Designing an antibody Fv against a DUF5619 domain

The binder covers a surface where aromatic strand residues, a short arginine-rich loop, one face of a helix and part of the N-terminal stretch come together. The target is a DUF5619 domain-containing protein from Syntrophobacteraceae, possibly one domain of a longer chain. All structures here are models, and each effect on binding comes from a computed interface score rather than an experiment.

Target: MTVTIAKTCIPLERWMLENVVDLKDRPDTLTFDEARRMADHEAQKRLKNPMLLAWYDGRRGFFSPNVECCEPSRPAWLVYAQSRGAQCTITVNGLDYVFLYRSTEPDSA

Starting Fv: VH: EVKLVESGGGLVAPGGSLKLSCAASGFSVSTANMSWVRQTPEKRLEWVAYIIVYRNRTYYPDTVKGRFTISRDNAKNTLYLQMSSLKSEDTAIYYCIRVYNNVFYWGQGTTLTVSS VL: DVLMTQTPLSLPVSLGDQASISCRSSQTLLDSAGITWLEWYLQKPGQSPKLLIYRASNRASGVPDRFSGSGSGTDFTLKISRVEAEDLGVYYCFQIYDIPFTFGGGTKLEIK

Heavy-chain residues carry the prefix H: and light-chain residues L:, each numbered sequentially along its chain. Target residues have no prefix. Each candidate is compared with the parent, the best design up to that point.

H:Y54D, in CDR-H2, leaves predicted affinity about the same. The tyrosine lies against G94, L95 and D96 and hydrogen-bonds to the L95 backbone. The pose shifts, and the aspartate bonds to Y56 instead, which may offset the loss. The parent stays.

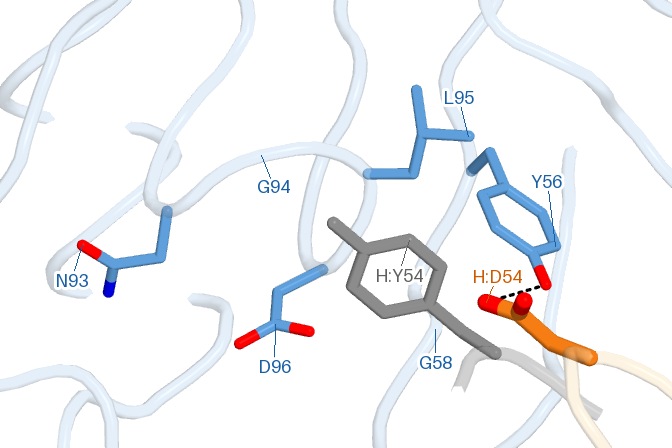
H:Y54D near Y56, G94, L95 and D96, with the old side chain gray, the new one orange and target residues blue. The close-ups each come from a single predicted structure, whose polar contacts are dashed; the text follows the consensus of the predictions, so the two can differ.

H:T31I, in CDR-H1, is superior by the score. Both side chains rest on P11, and the more hydrophobic isoleucine plausibly suits the proline ring. CDR-H3 also rearranges, with H:Y100 and H:N101 engaging F63 while H:N102 and H:F104 leave F62. This candidate becomes the parent.

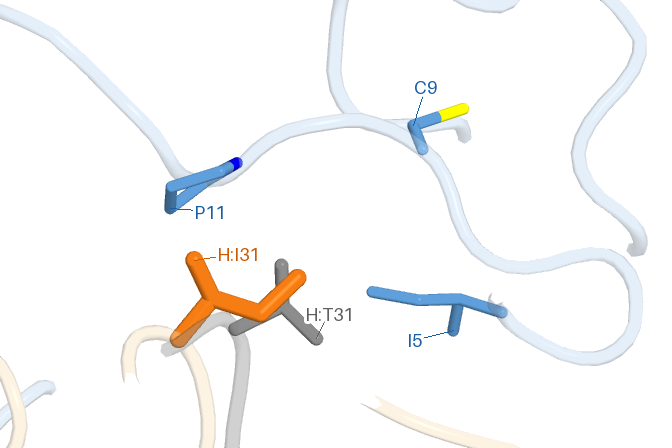
H:T31I with I5, C9 and P11.

Combining H:Y100F in CDR-H3, L:D31R in CDR-L1 and L:F101Y in CDR-L3 gives far lower predicted affinity. In the parent these positions touch F63, D33 and R60, respectively. The candidate cannot be placed reliably on the target, so no new contacts can be read and no single swap can be blamed. All are dropped.

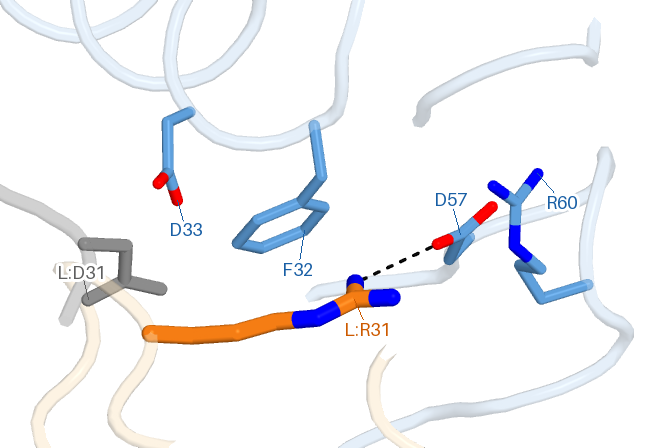
L:D31R with F32, D33, D57 and R60.

H:Y50F, in CDR-H2, is predicted to destabilize the complex. Phenylalanine still lies against R60 and also touches R59, but it lacks the hydroxyl that bonds to the R60 backbone. That bond appears to matter, and the tyrosine is kept.

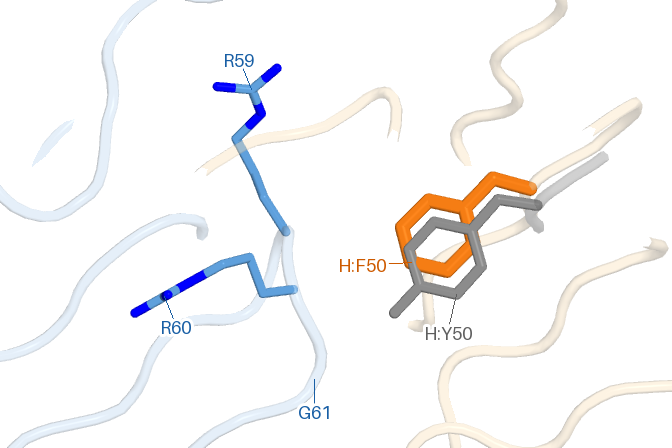
H:Y50F beside R59, R60 and G61.

With L:W37S in CDR-L1, predicted affinity is lower. Tryptophan spans W55, R60 and F62, whereas serine only grazes R60. Other CDR-L1 residues gain contact with F32 and W55, apparently too little to replace the ring. The parent is unchanged.

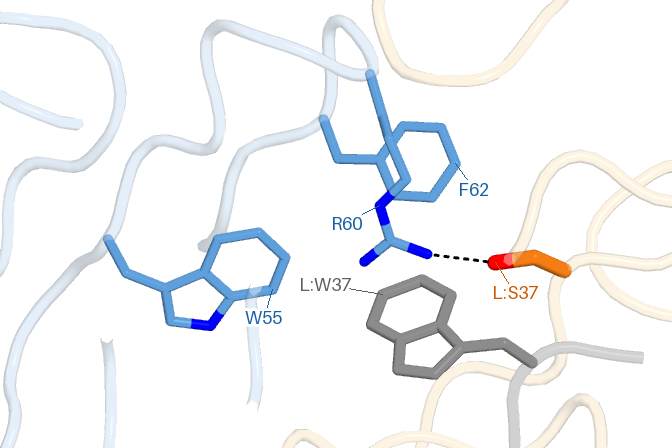
L:W37S with W55, R60 and F62.

H:I31S is far inferior by the score. Serine gives up the packing on P11 for a hydrogen bond to the C9 backbone. The pose shifts, and H:Y100 loses its contact with F63. The proline seems to need a nonpolar partner, so isoleucine stays.

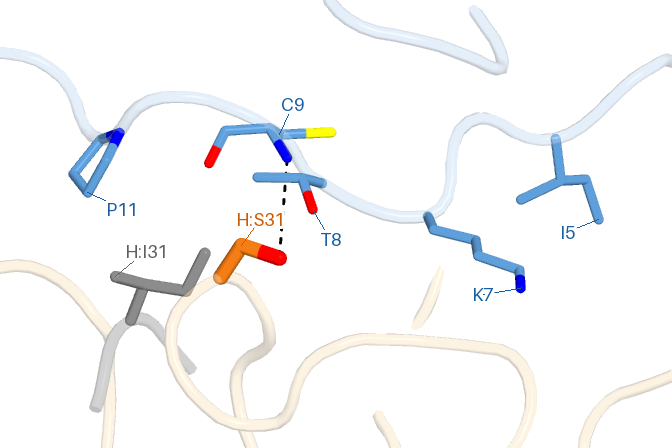
H:I31S near T8, C9 and P11.

H:F27I, in CDR-H1, makes no appreciable difference to predicted affinity. Neither side chain touches the target consistently, and the swap is not adopted.

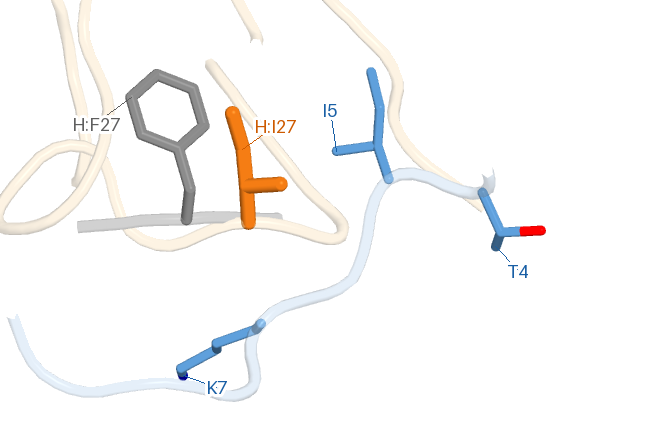
H:F27I with T4, I5 and K7.

L:W37Y is predicted to stabilize the complex. Tyrosine keeps only F62 from the tryptophan's partners. The pose shifts so that H:I52 meets R60 and G61 and H:Y54 meets G58, while CDR-L3 loses contacts with R59 and R60. A smaller ring may preserve the aromatic packing that serine loses while letting the heavy chain settle better. This is the new parent.

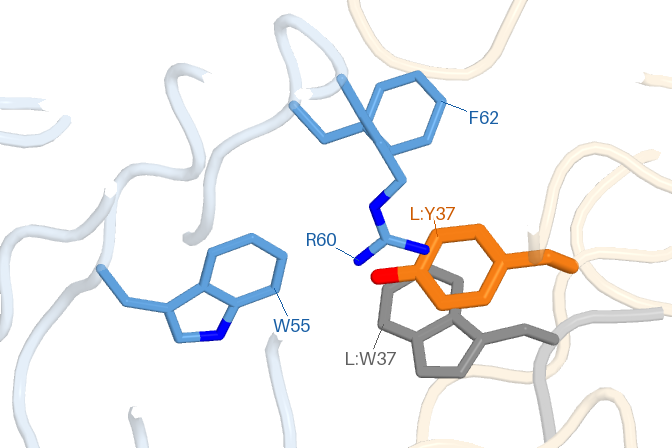
L:W37Y with W55, R60 and F62.

Predicted affinity is lower with H:R98V, at the base of CDR-H3. The long arginine side chain lies against I5, which valine hardly reaches. New contacts form along the target's N-terminus, but H:Y100 and H:N101 come off F63, suggesting that arginine also helps position the loop. It is retained.

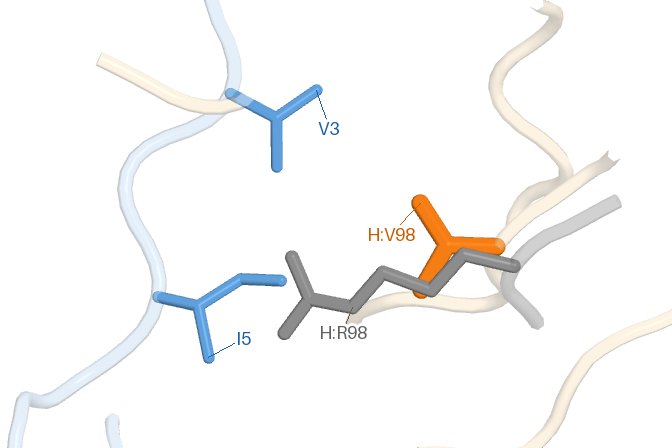
H:R98V beside V3 and I5.

H:Y100F on its own is about level with the parent by the score. The ring stays on F63 and loses I5, so the hydroxyl seems dispensable here. This hints that the earlier combination suffered from its light-chain swaps, although the parent has since changed. Tyrosine stays.

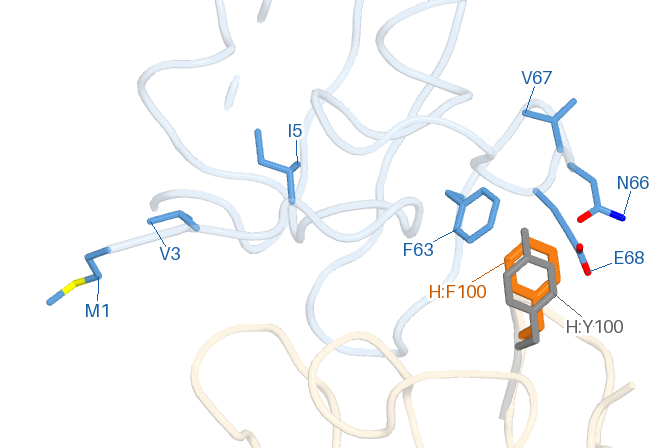
H:Y100F with I5, F63, N66 and V67.

Together, H:G26E and H:I31T in CDR-H1 and L:I96S in CDR-L3 give higher predicted affinity. H:26 has no lasting target contact before or after, threonine keeps P11, and serine keeps F62. H:N102 gains contact with F62, but the contacts do not single out a responsible swap. All are carried forward, returning H:31 to its starting residue.

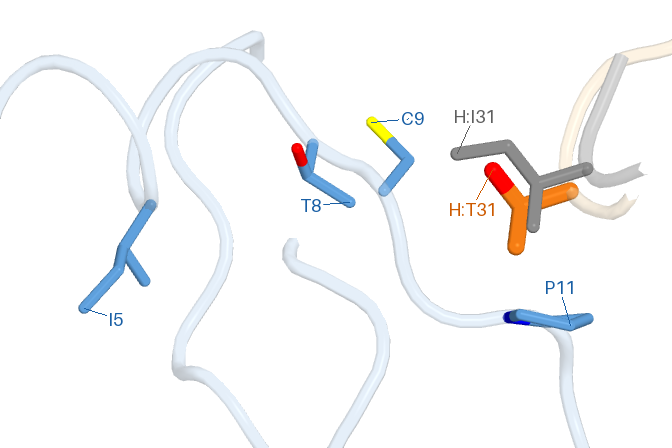
H:I31T with I5, T8, C9 and P11.

H:Y50L is predicted to destabilize the complex severely. Leucine loses the backbone bond to R60 and scarcely reaches that residue, and nearby H:I52 slips off R60 and G61. Set beside the milder result for phenylalanine, this suggests that both ring and hydroxyl contribute. The parent stands.

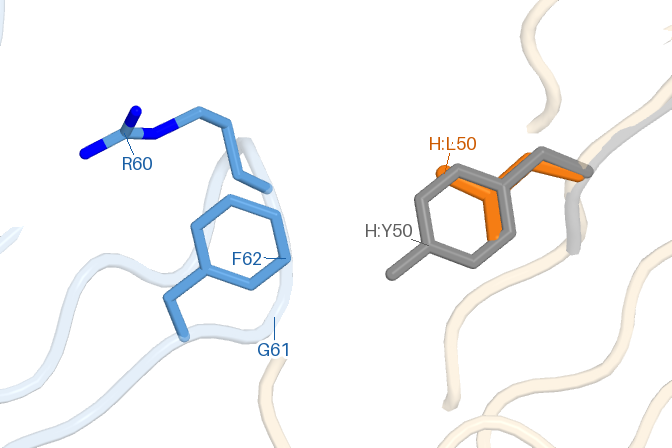
H:Y50L with R60, G61 and F62.

L:S96D is far inferior by the score. Aspartate touches F62 as serine does, but L:F101 leaves F62 and H:I52 leaves R60, despite a new bond from L:Y37 to R60. Burying a negative charge against an aromatic ring is a likely cost, one that neither isoleucine nor serine pays. Serine is kept.

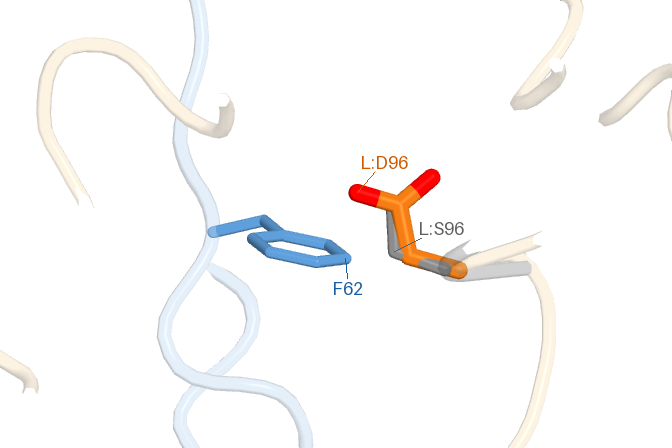
L:S96D beside F62.

A candidate with H:R57N in CDR-H2 and L:A33F and L:I35Q in CDR-L1 has lower predicted affinity. Asparagine loses the arginine's salt bridge to D96 and its contacts with G58 and R59. Phenylalanine keeps F32 and trades W55 for D33 and R36, while glutamine stays on W55. The lost salt bridge is a plausible cause, but it is not tested alone. None of these swaps is kept.

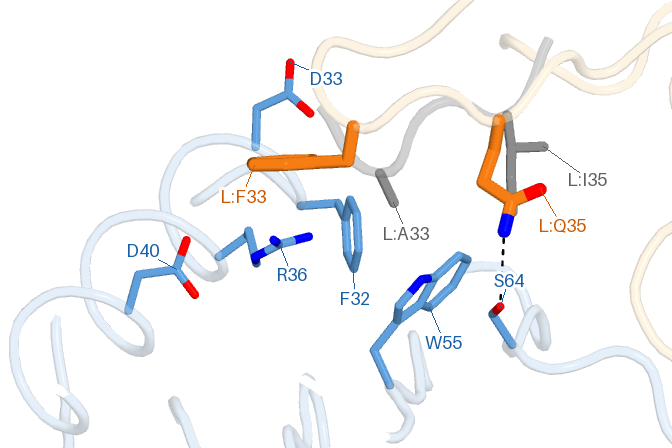
L:A33F and L:I35Q with F32, D33, R36 and W55.

H:I52V, in CDR-H2, is superior by the score. Isoleucine presses on R60 and G61, whereas valine only brushes the stretch from G58 to G61. H:Y100 gains contact with C69, and H:R57 loses its bond to G58. Less bulk may ease the fit against the loop, though the contacts do not clearly explain the gain. The candidate becomes the parent.

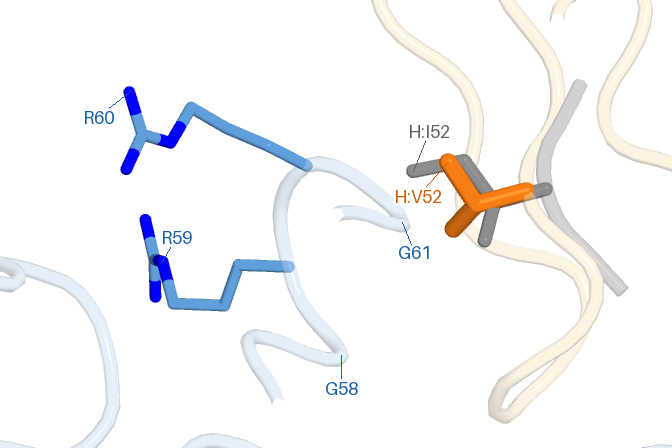
H:I52V along G58, R59, R60 and G61.

Predicted affinity is essentially unchanged by L:I35L in CDR-L1. Either aliphatic side chain rests on W55, so the branching seems unimportant. Isoleucine remains.

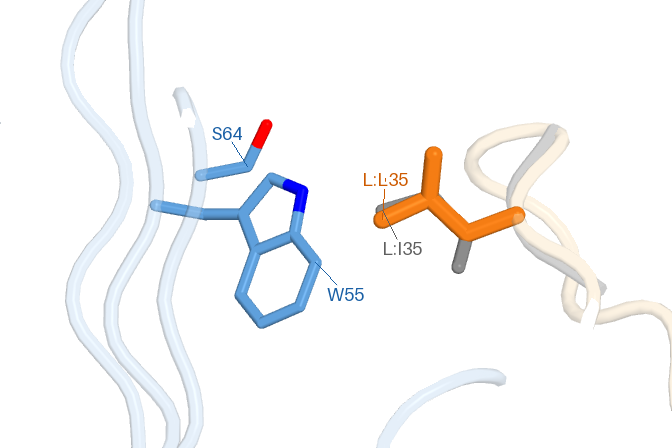
L:I35L with W55 and S64.

H:N101S, in CDR-H3, is predicted to destabilize the complex. Serine keeps the asparagine's contact with F63 and its hydrogen bonds to the F63 backbone and N66, so these do not explain the drop. Neighboring H:Y100 loses its bond to the C69 backbone, perhaps because the loop sits differently. Asparagine is retained.

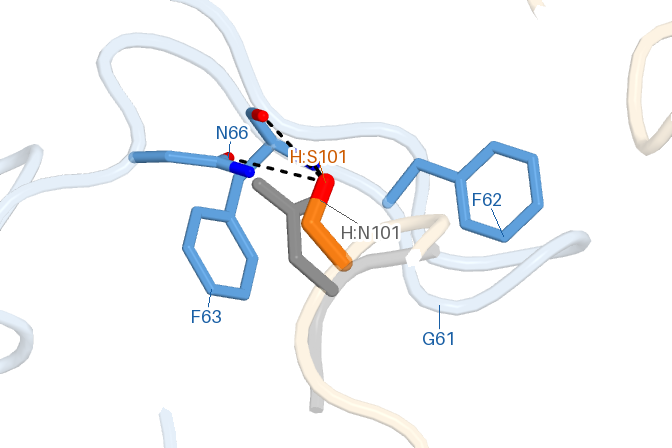
H:N101S with F62, F63 and N66.

H:Y50L, now on the parent with H:V52, again gives far lower predicted affinity. The tyrosine holds R60 by packing and a backbone bond, and with leucine no dependable binding pose emerges. The parent stays.

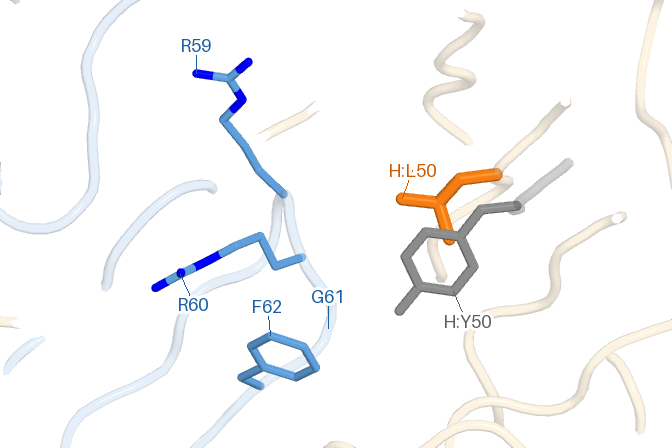
H:Y50L with R59, R60, G61 and F62.

The best design overall carries H:G26E, H:I52V, L:W37Y and L:I96S. It is far superior to the start by the score, and its interface is modeled with confidence.

Final Fv: VH: EVKLVESGGGLVAPGGSLKLSCAASEFSVSTANMSWVRQTPEKRLEWVAYIVVYRNRTYYPDTVKGRFTISRDNAKNTLYLQMSSLKSEDTAIYYCIRVYNNVFYWGQGTTLTVSS VL: DVLMTQTPLSLPVSLGDQASISCRSSQTLLDSAGITYLEWYLQKPGQSPKLLIYRASNRASGVPDRFSGSGSGTDFTLKISRVEAEDLGVYYCFQSYDIPFTFGGGTKLEIK

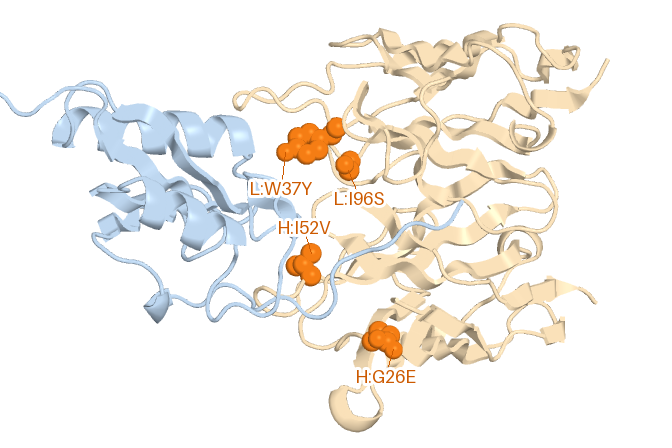
The whole final complex, with the target pale blue, the binder pale orange and side chains that differ from the start as orange spheres.

The predictions favor a binder centered on the target's R60 to F63 segment. They favor tyrosine at H:50 to pack on R60 and bond to its backbone, with the compact valine nearby at H:52. Around F62 they favor an aromatic at L:37, tyrosine over tryptophan, and an uncharged residue at L:96. At F63, either tyrosine or phenylalanine serves at H:100, and asparagine is preferred to serine at H:101.

Toward the edges, the models favor threonine or isoleucine at H:31 against P11, arginine at H:98 against I5, and isoleucine or leucine at L:35 against W55. The final model also retains the H:R57 salt bridge to D96 and bonds from L:S32 and L:Y97 to D33, none of them tested alone. The swaps most clearly disfavored are leucine at H:50, aspartate at L:96 and serine at H:31, followed by phenylalanine at H:50, valine at H:98 and serine at L:37 or H:101.